The target is a bacterial RNA-binding protein of the YhbY family.

Target sequence: MIDLTPARRRALRARAHRLRPVVIIGEAGLTPAVRKEIDAGLRSHELIKIRVLGEDRARRREWMSEICRTLEAVPVQEIGKLLVVYRPRPPEPATAAAPRPRRAHKETRRTKRSYQMQ

Starting nanobody, numbered sequentially along the chain: EVQLVESGGGVVQPGGSLRLSCAASGFTISENYMYWYRQAAGIERELIASITFLGRANYVDSVKGRFTISRDNSENTMYLQMNSLRAEDTGLYYCAALIINFPPNPPFTVKMYWGQGTLVTVSS

Predicted complex (target, then binder):
């Protein structure tokens, strides 16, 4: 489920700064094969950076829009020839794992620092 | 002007049902992400359901199986069908839209718009 608070969007932009492009849109443009690569990248990483070759800014804008609408992604950043998009993966069905508190209260009682007891 | 107007809230007994509506104007709901949030007294507003461009619905675990999000594109209206209501479902329910614009020259924009909320009270 997409959580798009202003704080979340800022966090996504900060994460994106360190990313390397995982997909390149080259001379042939946003082909079906490239779209499939973008979809796979989103499934694997949720947040990806795409490099677009060429000088046409209007074309880059059109591709960002098309990617977001057809792959159900959200635009995070557009800087120069780089497009950053986000699509969270669905939660894994293994949510049957006990929700919590993992820390069965007993450990807290014993303060960590003090004891390596026998 | 973007507007979202919720309706359909009210008082209901536990186990009952309600259907909320969110009438949208100034944009097309089928072209944007749409959401339902709720806020209980003294708690931050929480996301409970969403629907994507392609009509795919998502829910938080606490409402999954009991609530159903849907839309009627011809009426530009989103719905939340709430069944098997519980006391903890009491709160103010908001619809919201994430609107993404791709103007020709300026950077894209992403903006969240909110309705005024409709109150749901589940009490015996």
């Amino acid at each position: 489920m997409i959580d798009l608070t202003p704080a979340r969007r800022r966090a996504l932009r900060a994460r994106a700064h360190r990313l390397r492009p995982v997909v390149i849109i080259g001379e042939a443009g946003l082909t079906p094969a490239v779209r499939k690569e973008i979809d796979a990248g989103l499934r694997s990483h949720e947040l990806i950076k795409i490099r677009v070759l060429g000088e046409d800014r209007a074309r880059r804008r059109e591709w960002m829009s098309e990617i977001c609408r057809t792959l159900e992604a959200v635009p995070v950043q557009e800087i120069g020839k780089l497009l950053v998009v986000y699509r969270p993966r669905p939660p894994e069905p293994a949510t049957a794992a006990a929700p919590r508190p993992r820390r069965a209260h007993k450990e807290t009682r014993r303060t960590k620092r003090s004891y390596q007891m026998q | 002007e973007v507007q979202l107007v919720e309706s359909g809230g009210g008082v209901v007994q536990p186990g009952g049902s309600l259907r909320l509506s969110c009438a949208a104007s100034g944009f097309t709901i089928s072209e944007n992400y749409m959401y339902w949030y709720r806020q209980a007294a003294g708690i931050e507003r929480e996301l409970i359901a969403s629907i994507t461009f392609l009509g795919r619905a998502n829910y938080v675990d606490s409402v999954k199986g009991r609530f159903t999000i849907s839309r009627d594109n011809s009426e530009n209206t989103m719905y939340l069908q709430m069944n098997s209501l519980r006391a903890e479902d009491t709160g103010l329910y908001y619809c919201a839209a994430l609107i993404i614009n791709f103007p020709p020259n300026p950077p894209f924009t992403v903006k969240m718009y909110w309705g005024q909320g409709t109150l749901v009270t589940v009490s015996s």

All structures and binding effects described here are inferred by computation rather than measured.

The first variant makes the replacement Phe108Leu in the binder's CDR3, and it is predicted to bind worse than the starting design. Phe108 lies along a target strand, against Pro75, Val76, Gln77 and Glu78. With leucine, the binder cannot be placed reliably, which suggests that this stretch needs the broad face of an aromatic ring. The starting design remains the current lead.

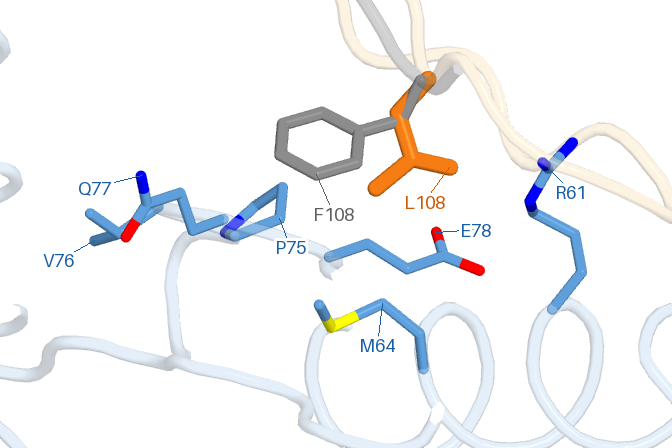
Phe108Leu is overlaid on the earlier pose near target Pro75 to Glu78, with the old side chain gray, the new one orange and target residues blue. Each close-up shows one of several predicted models, with close polar atoms joined by dashes; the description keeps to bonds found in a majority of the models.

Pro104Leu, also in CDR3, is predicted to improve binding. The proline only grazes target Arg61, whereas Leu104 makes backbone hydrogen bonds to target Arg57 and Arg61 and rests against Ala58. Removing the proline ring probably frees the backbone to turn toward the arginines. Although binder Glu31 loses its contact with target Arg69, this variant becomes the current lead.

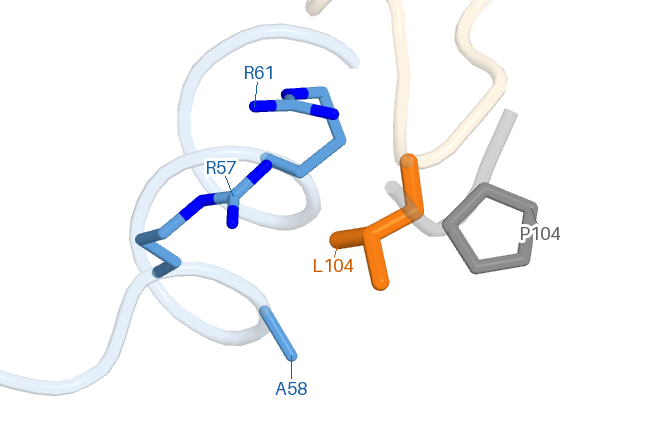
Pro104Leu is shown with target Arg57, Ala58 and Arg61.

Pairing Ser50Thr in CDR2 with Phe108Tyr in CDR3 is predicted to destabilize the complex greatly. In the current lead, Ser50 touches target Met1, and Phe108 covers target Pro75 to Gln77. The variant has no dependable binding geometry. Either the added methyl or the added hydroxyl may be hard to accommodate, but their effects cannot be separated, and neither replacement is kept.

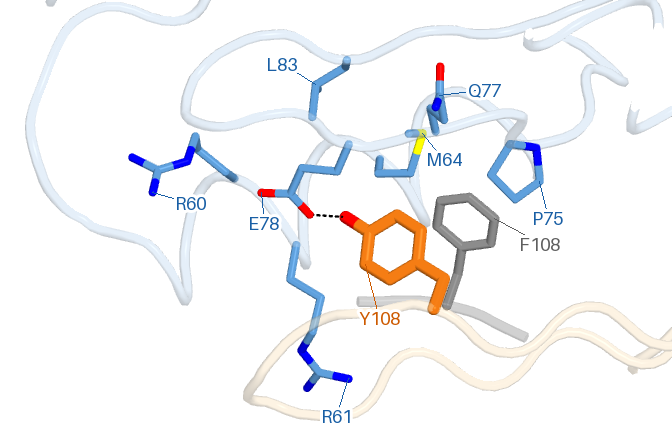
Phe108Tyr is shown with target residues including Arg61, Pro75, Gln77 and Glu78.

Thr52Asn, in CDR2, underperforms the current lead in silico by a wide margin. Thr52 sits against target Glu72 and forms a hydrogen bond with it. Asparagine can also donate hydrogen bonds, but its amide reaches farther and may miss the position that suits the hydroxyl. The variant's placement is too uncertain to confirm this, and threonine stays.

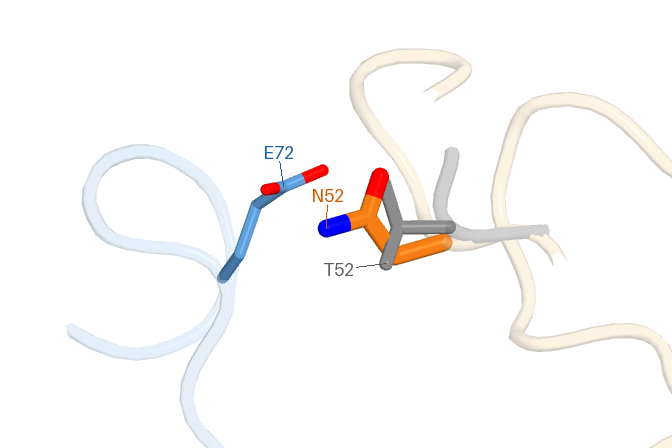
Thr52Asn is overlaid on the earlier pose beside target Glu72.

Tyr33Phe, in CDR1, is predicted to leave binding about the same. Tyr33 hydrogen-bonds to the backbone of target Glu72 and Ala73 and touches Val74, while Phe33 simply leans on Glu72. Elsewhere, binder Phe53 gains a backbone hydrogen bond to target Glu72, and binder Val110 meets target Pro75. These gains may offset the missing hydroxyl. The current lead is unchanged.

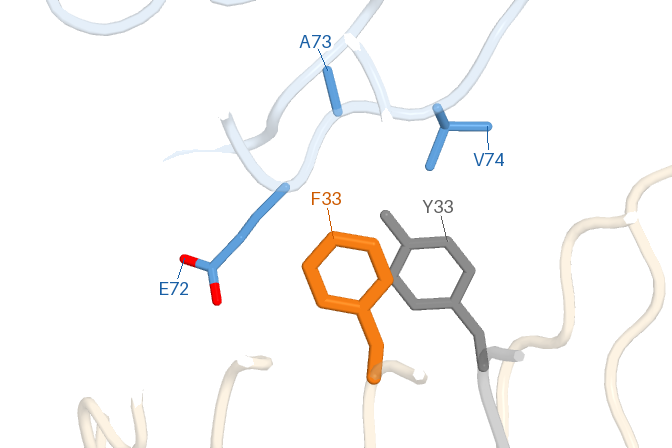
Tyr33Phe is shown with target Glu72, Ala73 and Val74.

Ser50Lys, in CDR2, is predicted to impair binding severely. The small serine lies against Met1 at the target's amino terminus, and no trustworthy arrangement of the complex emerges with lysine. A long, charged side chain probably lacks room beside the nonpolar methionine, so the current lead keeps its serine.

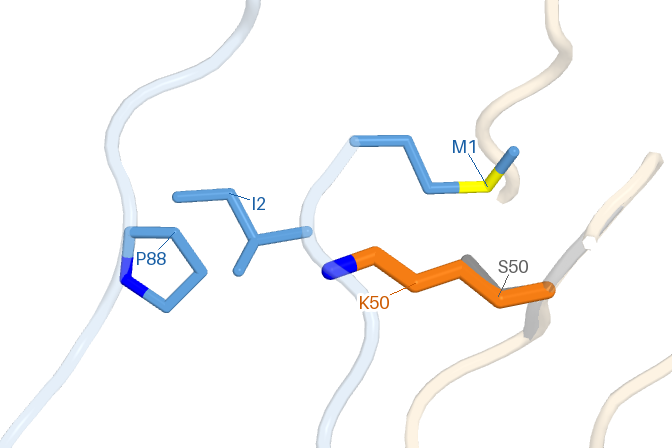
Ser50Lys is overlaid on the earlier pose near target Met1, Ile2 and Pro88.

The variant combining Thr52Arg in CDR2 with Phe102Leu in CDR3 is far inferior by the score. It removes the hydroxyl that bonds to target Glu72, along with a ring that nestles between the target's helical Arg61, Met64, Ser65 and Cys68 and its strand residue Pro75. Either loss could explain why the binder no longer docks convincingly. Both replacements are dropped.

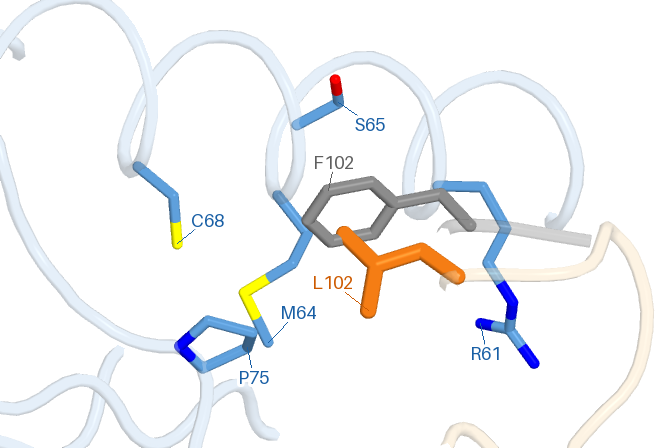
Phe102Leu is shown with target Arg61, Met64, Ser65, Cys68 and Pro75.

With Leu98Thr, near the start of CDR3, the nanobody is predicted to bind much worse. Leu98 makes a hydrophobic contact with target Leu4. Threonine is shorter and more polar, so it may fail to reach that partner, or it may alter how the loop is supported. The variant's own contacts are uncertain, and leucine is retained.

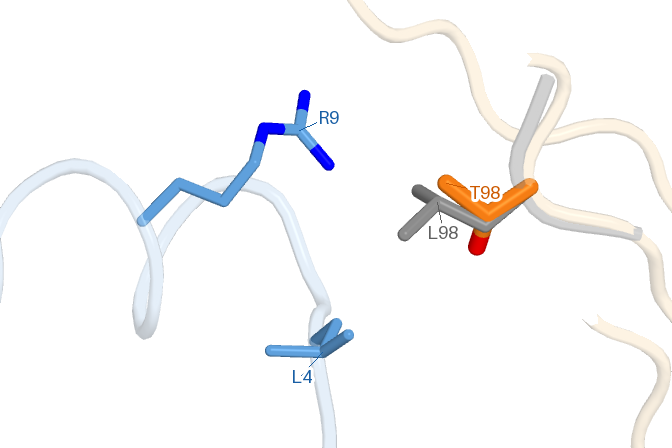
Leu98Thr is overlaid on the earlier pose near target Leu4 and Arg9.

Ile100Pro, farther along CDR3, is predicted to destabilize the complex sharply. Ile100 covers Val74 and Pro75, a nonpolar patch on the target strand. Proline offers less reach, restricts the backbone and removes an amide hydrogen, any of which might account for the lack of a well-defined complex. The current lead stands.

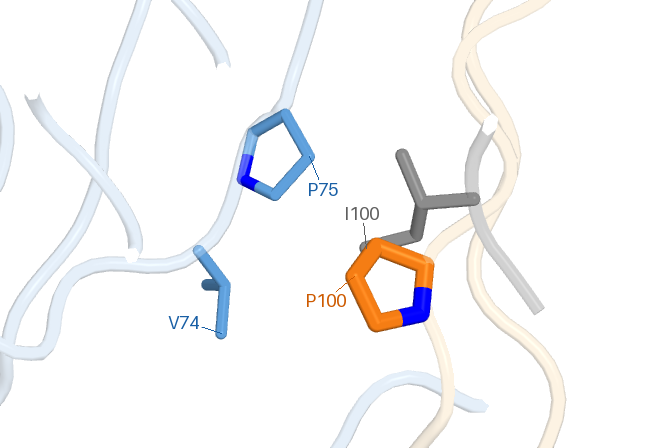
Ile100Pro is shown with target Val74 and Pro75.

Pro107Tyr, in the same loop, heavily underperforms in silico. Pro107 rests against target Glu78, and the tyrosine variant cannot be positioned with any assurance. This proline may hold a turn that presents the neighboring Phe108, or the site may be too tight for a large ring. It stays, and the contrast with position 104 shows why each proline has to be judged in its own setting.

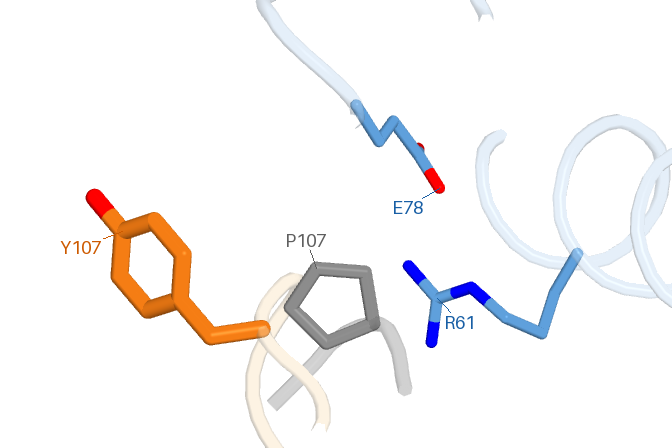
Pro107Tyr is overlaid on the earlier pose near target Arg61 and Glu78.

Together, Tyr33Asn in CDR1 and Phe102Tyr in CDR3 are predicted to impair binding greatly. In the current lead, Tyr33 reaches the backbone of target Glu72 and Ala73, and Phe102 fits between the target's helix and Pro75. Asparagine may be too short for the first role, and tyrosine may bury an unpaired hydroxyl in the second. With both changed and no reliable structure, the cause remains open, and neither is adopted.

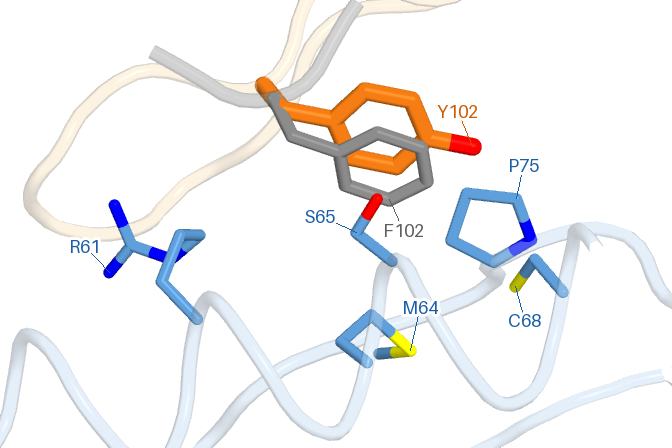
Phe102Tyr is overlaid on the earlier pose among target Arg61, Met64, Ser65, Cys68 and Pro75.

Asn58Gly, in CDR2, is inferior to the current lead by the score. Asn58 lies against target Met1, which glycine, having no side chain, scarcely reaches. The backbone hydrogen bond from binder Leu104 to target Arg61 also disappears. Reduced cover for the methionine, perhaps with a looser loop, is a plausible cause. Asparagine is kept.

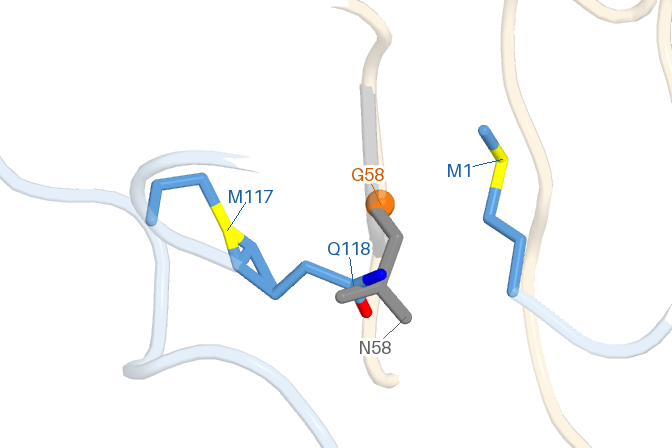
Asn58Gly is shown near target Met1, Met117 and Gln118, with the old binder overlaid on the new pose.

A variant carrying Asn58Arg in CDR2 and Phe102Leu in CDR3 is predicted to bind far worse. The original residues contact target Met1 and the surface around target Met64, respectively, and the new ones cannot be located with confidence. Both variants containing Phe102Leu fare badly, which casts suspicion on losing the ring, but each also introduces an arginine that could be responsible. The current lead is retained.

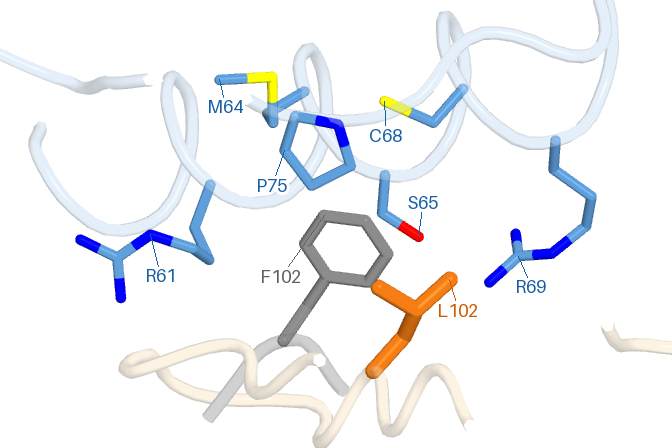
Phe102Leu is overlaid on the earlier pose among target residues including Met64, Cys68, Arg69 and Pro75.

Tyr33Phe in CDR1, now joined by Pro106Arg in CDR3, is predicted to stabilize the complex. Phe33 gives up the tyrosine's hydrogen bonds and settles against target Ile2 and Glu72. Where Pro106 only brushes target Arg61, Arg106 bonds to it through the backbone, so loop shape may matter more than the new charge. Binder Leu98 gains contact with target Val74, and binder Val110 with target Val74 and Pro75. Meanwhile, binder Ser50 parts from target Met1, and binder Leu104 loses its bond to target Arg61. Since Tyr33Phe alone makes little difference, the gain likely comes from Pro106Arg or from the combination. Both replacements enter the current lead.

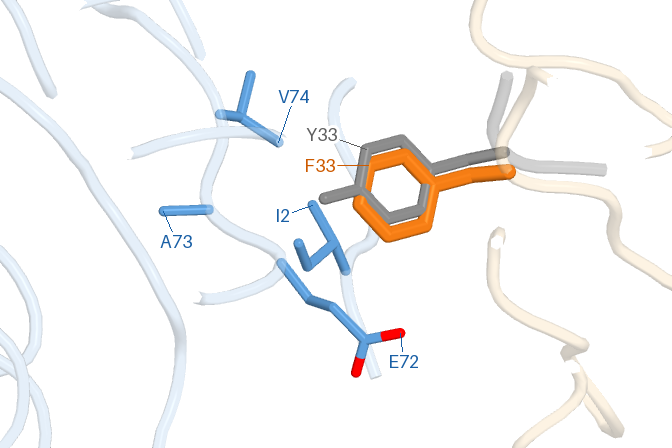
Tyr33Phe is shown with target Ile2, Glu72, Ala73 and Val74.

Phe33Met, in CDR1, greatly underperforms this new lead in silico. The phenyl ring contacts target Ile2 and Glu72, whereas methionine leaves the binding mode unresolved. Because tyrosine and phenylalanine both serve here, the position appears to need a flat, rigid ring, which a flexible hydrophobic chain cannot imitate. Phe33 stays.

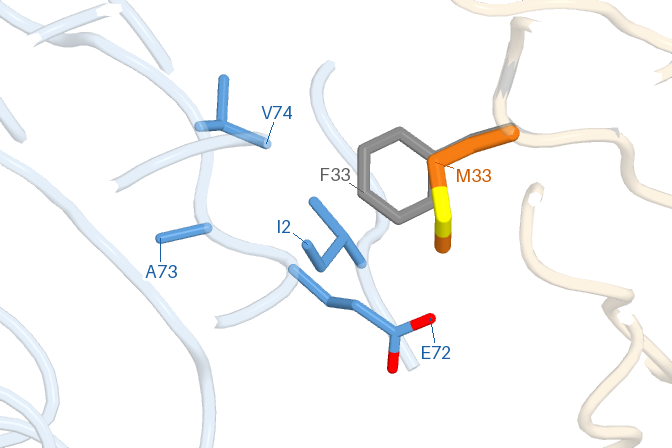
Phe33Met is overlaid on the earlier pose near target Ile2, Glu72, Ala73 and Val74.

Phe53Pro, in CDR2, is superior by the score. Phe53 leans on target Arg69, while Pro53 makes only glancing contact with target Glu72, and binder Ser50 regains its contact with target Met1. These contacts alone do not clearly explain the gain, though proline may steady CDR2 in a suitable shape. The replacement is carried forward.

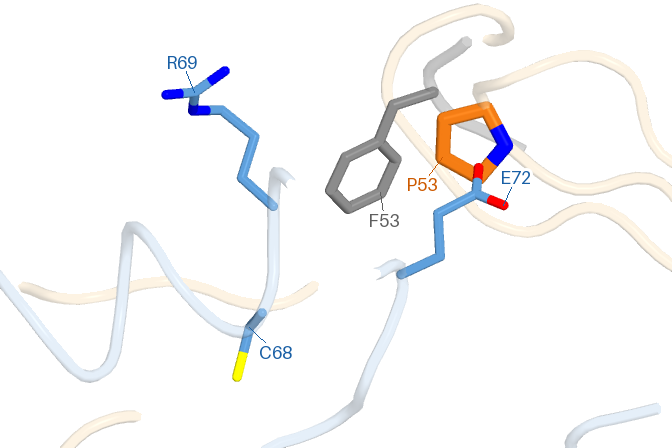
Phe53Pro is shown with target Cys68, Arg69 and Glu72.

The best design overall carries Tyr33Phe, Phe53Pro, Pro104Leu and Pro106Arg, and it is predicted to bind far better than the starting nanobody, with a confidently modelled interface.

Final sequence: EVQLVESGGGVVQPGGSLRLSCAASGFTISENFMYWYRQAAGIERELIASITPLGRANYVDSVKGRFTISRDNSENTMYLQMNSLRAEDTGLYYCAALIINFPLNRPFTVKMYWGQGTLVTVSS

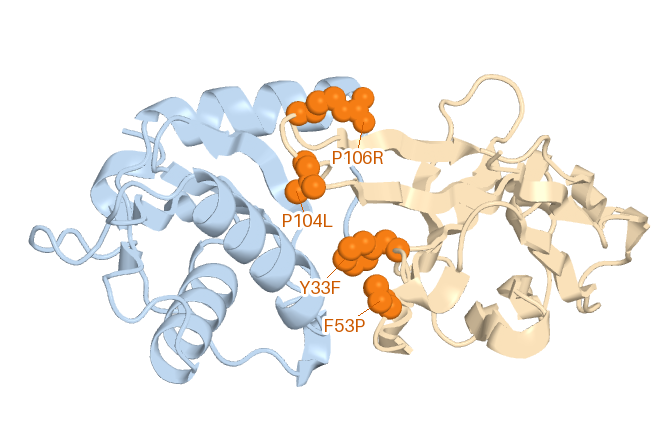
The whole final complex is shown with the target pale blue, the binder pale orange and the side chains that differ from the start as orange spheres.

Against this target, the predictions favor a hydrophobic CDR3 spread over the helix and the adjoining strand. Binder Phe102 fits beside target Met64, Cys68 and Pro75, and binder Phe108 covers target Pro75 to Glu78. The binder's aliphatic Leu98, Ile100 and Val110 extend that surface across target Leu4, Arg9, Val74 and Pro75. The loop backbone should be able to hydrogen-bond to target Arg61, and the preferred loop has leucine at 104, arginine at 106 and proline at 107.

Outside CDR3, the predictions favor an aromatic ring at binder position 33, proline at 53 and threonine at 52 to bond with target Glu72, which also forms a salt bridge with binder Arg56. Around target Met1, they favor the binder's small Ser50 and its Asn58. Binder Tyr35 and Tyr37 add hydrogen bonds to the target's Ile2 backbone and Asp3, although no variant tests them.

The changes predicted to impair binding on their own are the clearest ones to avoid: losing the ring at 33 or 108, putting lysine at 50 or asparagine at 52, stripping the side chain from 58, making 98 short and polar, placing proline at 100, and exchanging the proline at 107 for a bulky tyrosine.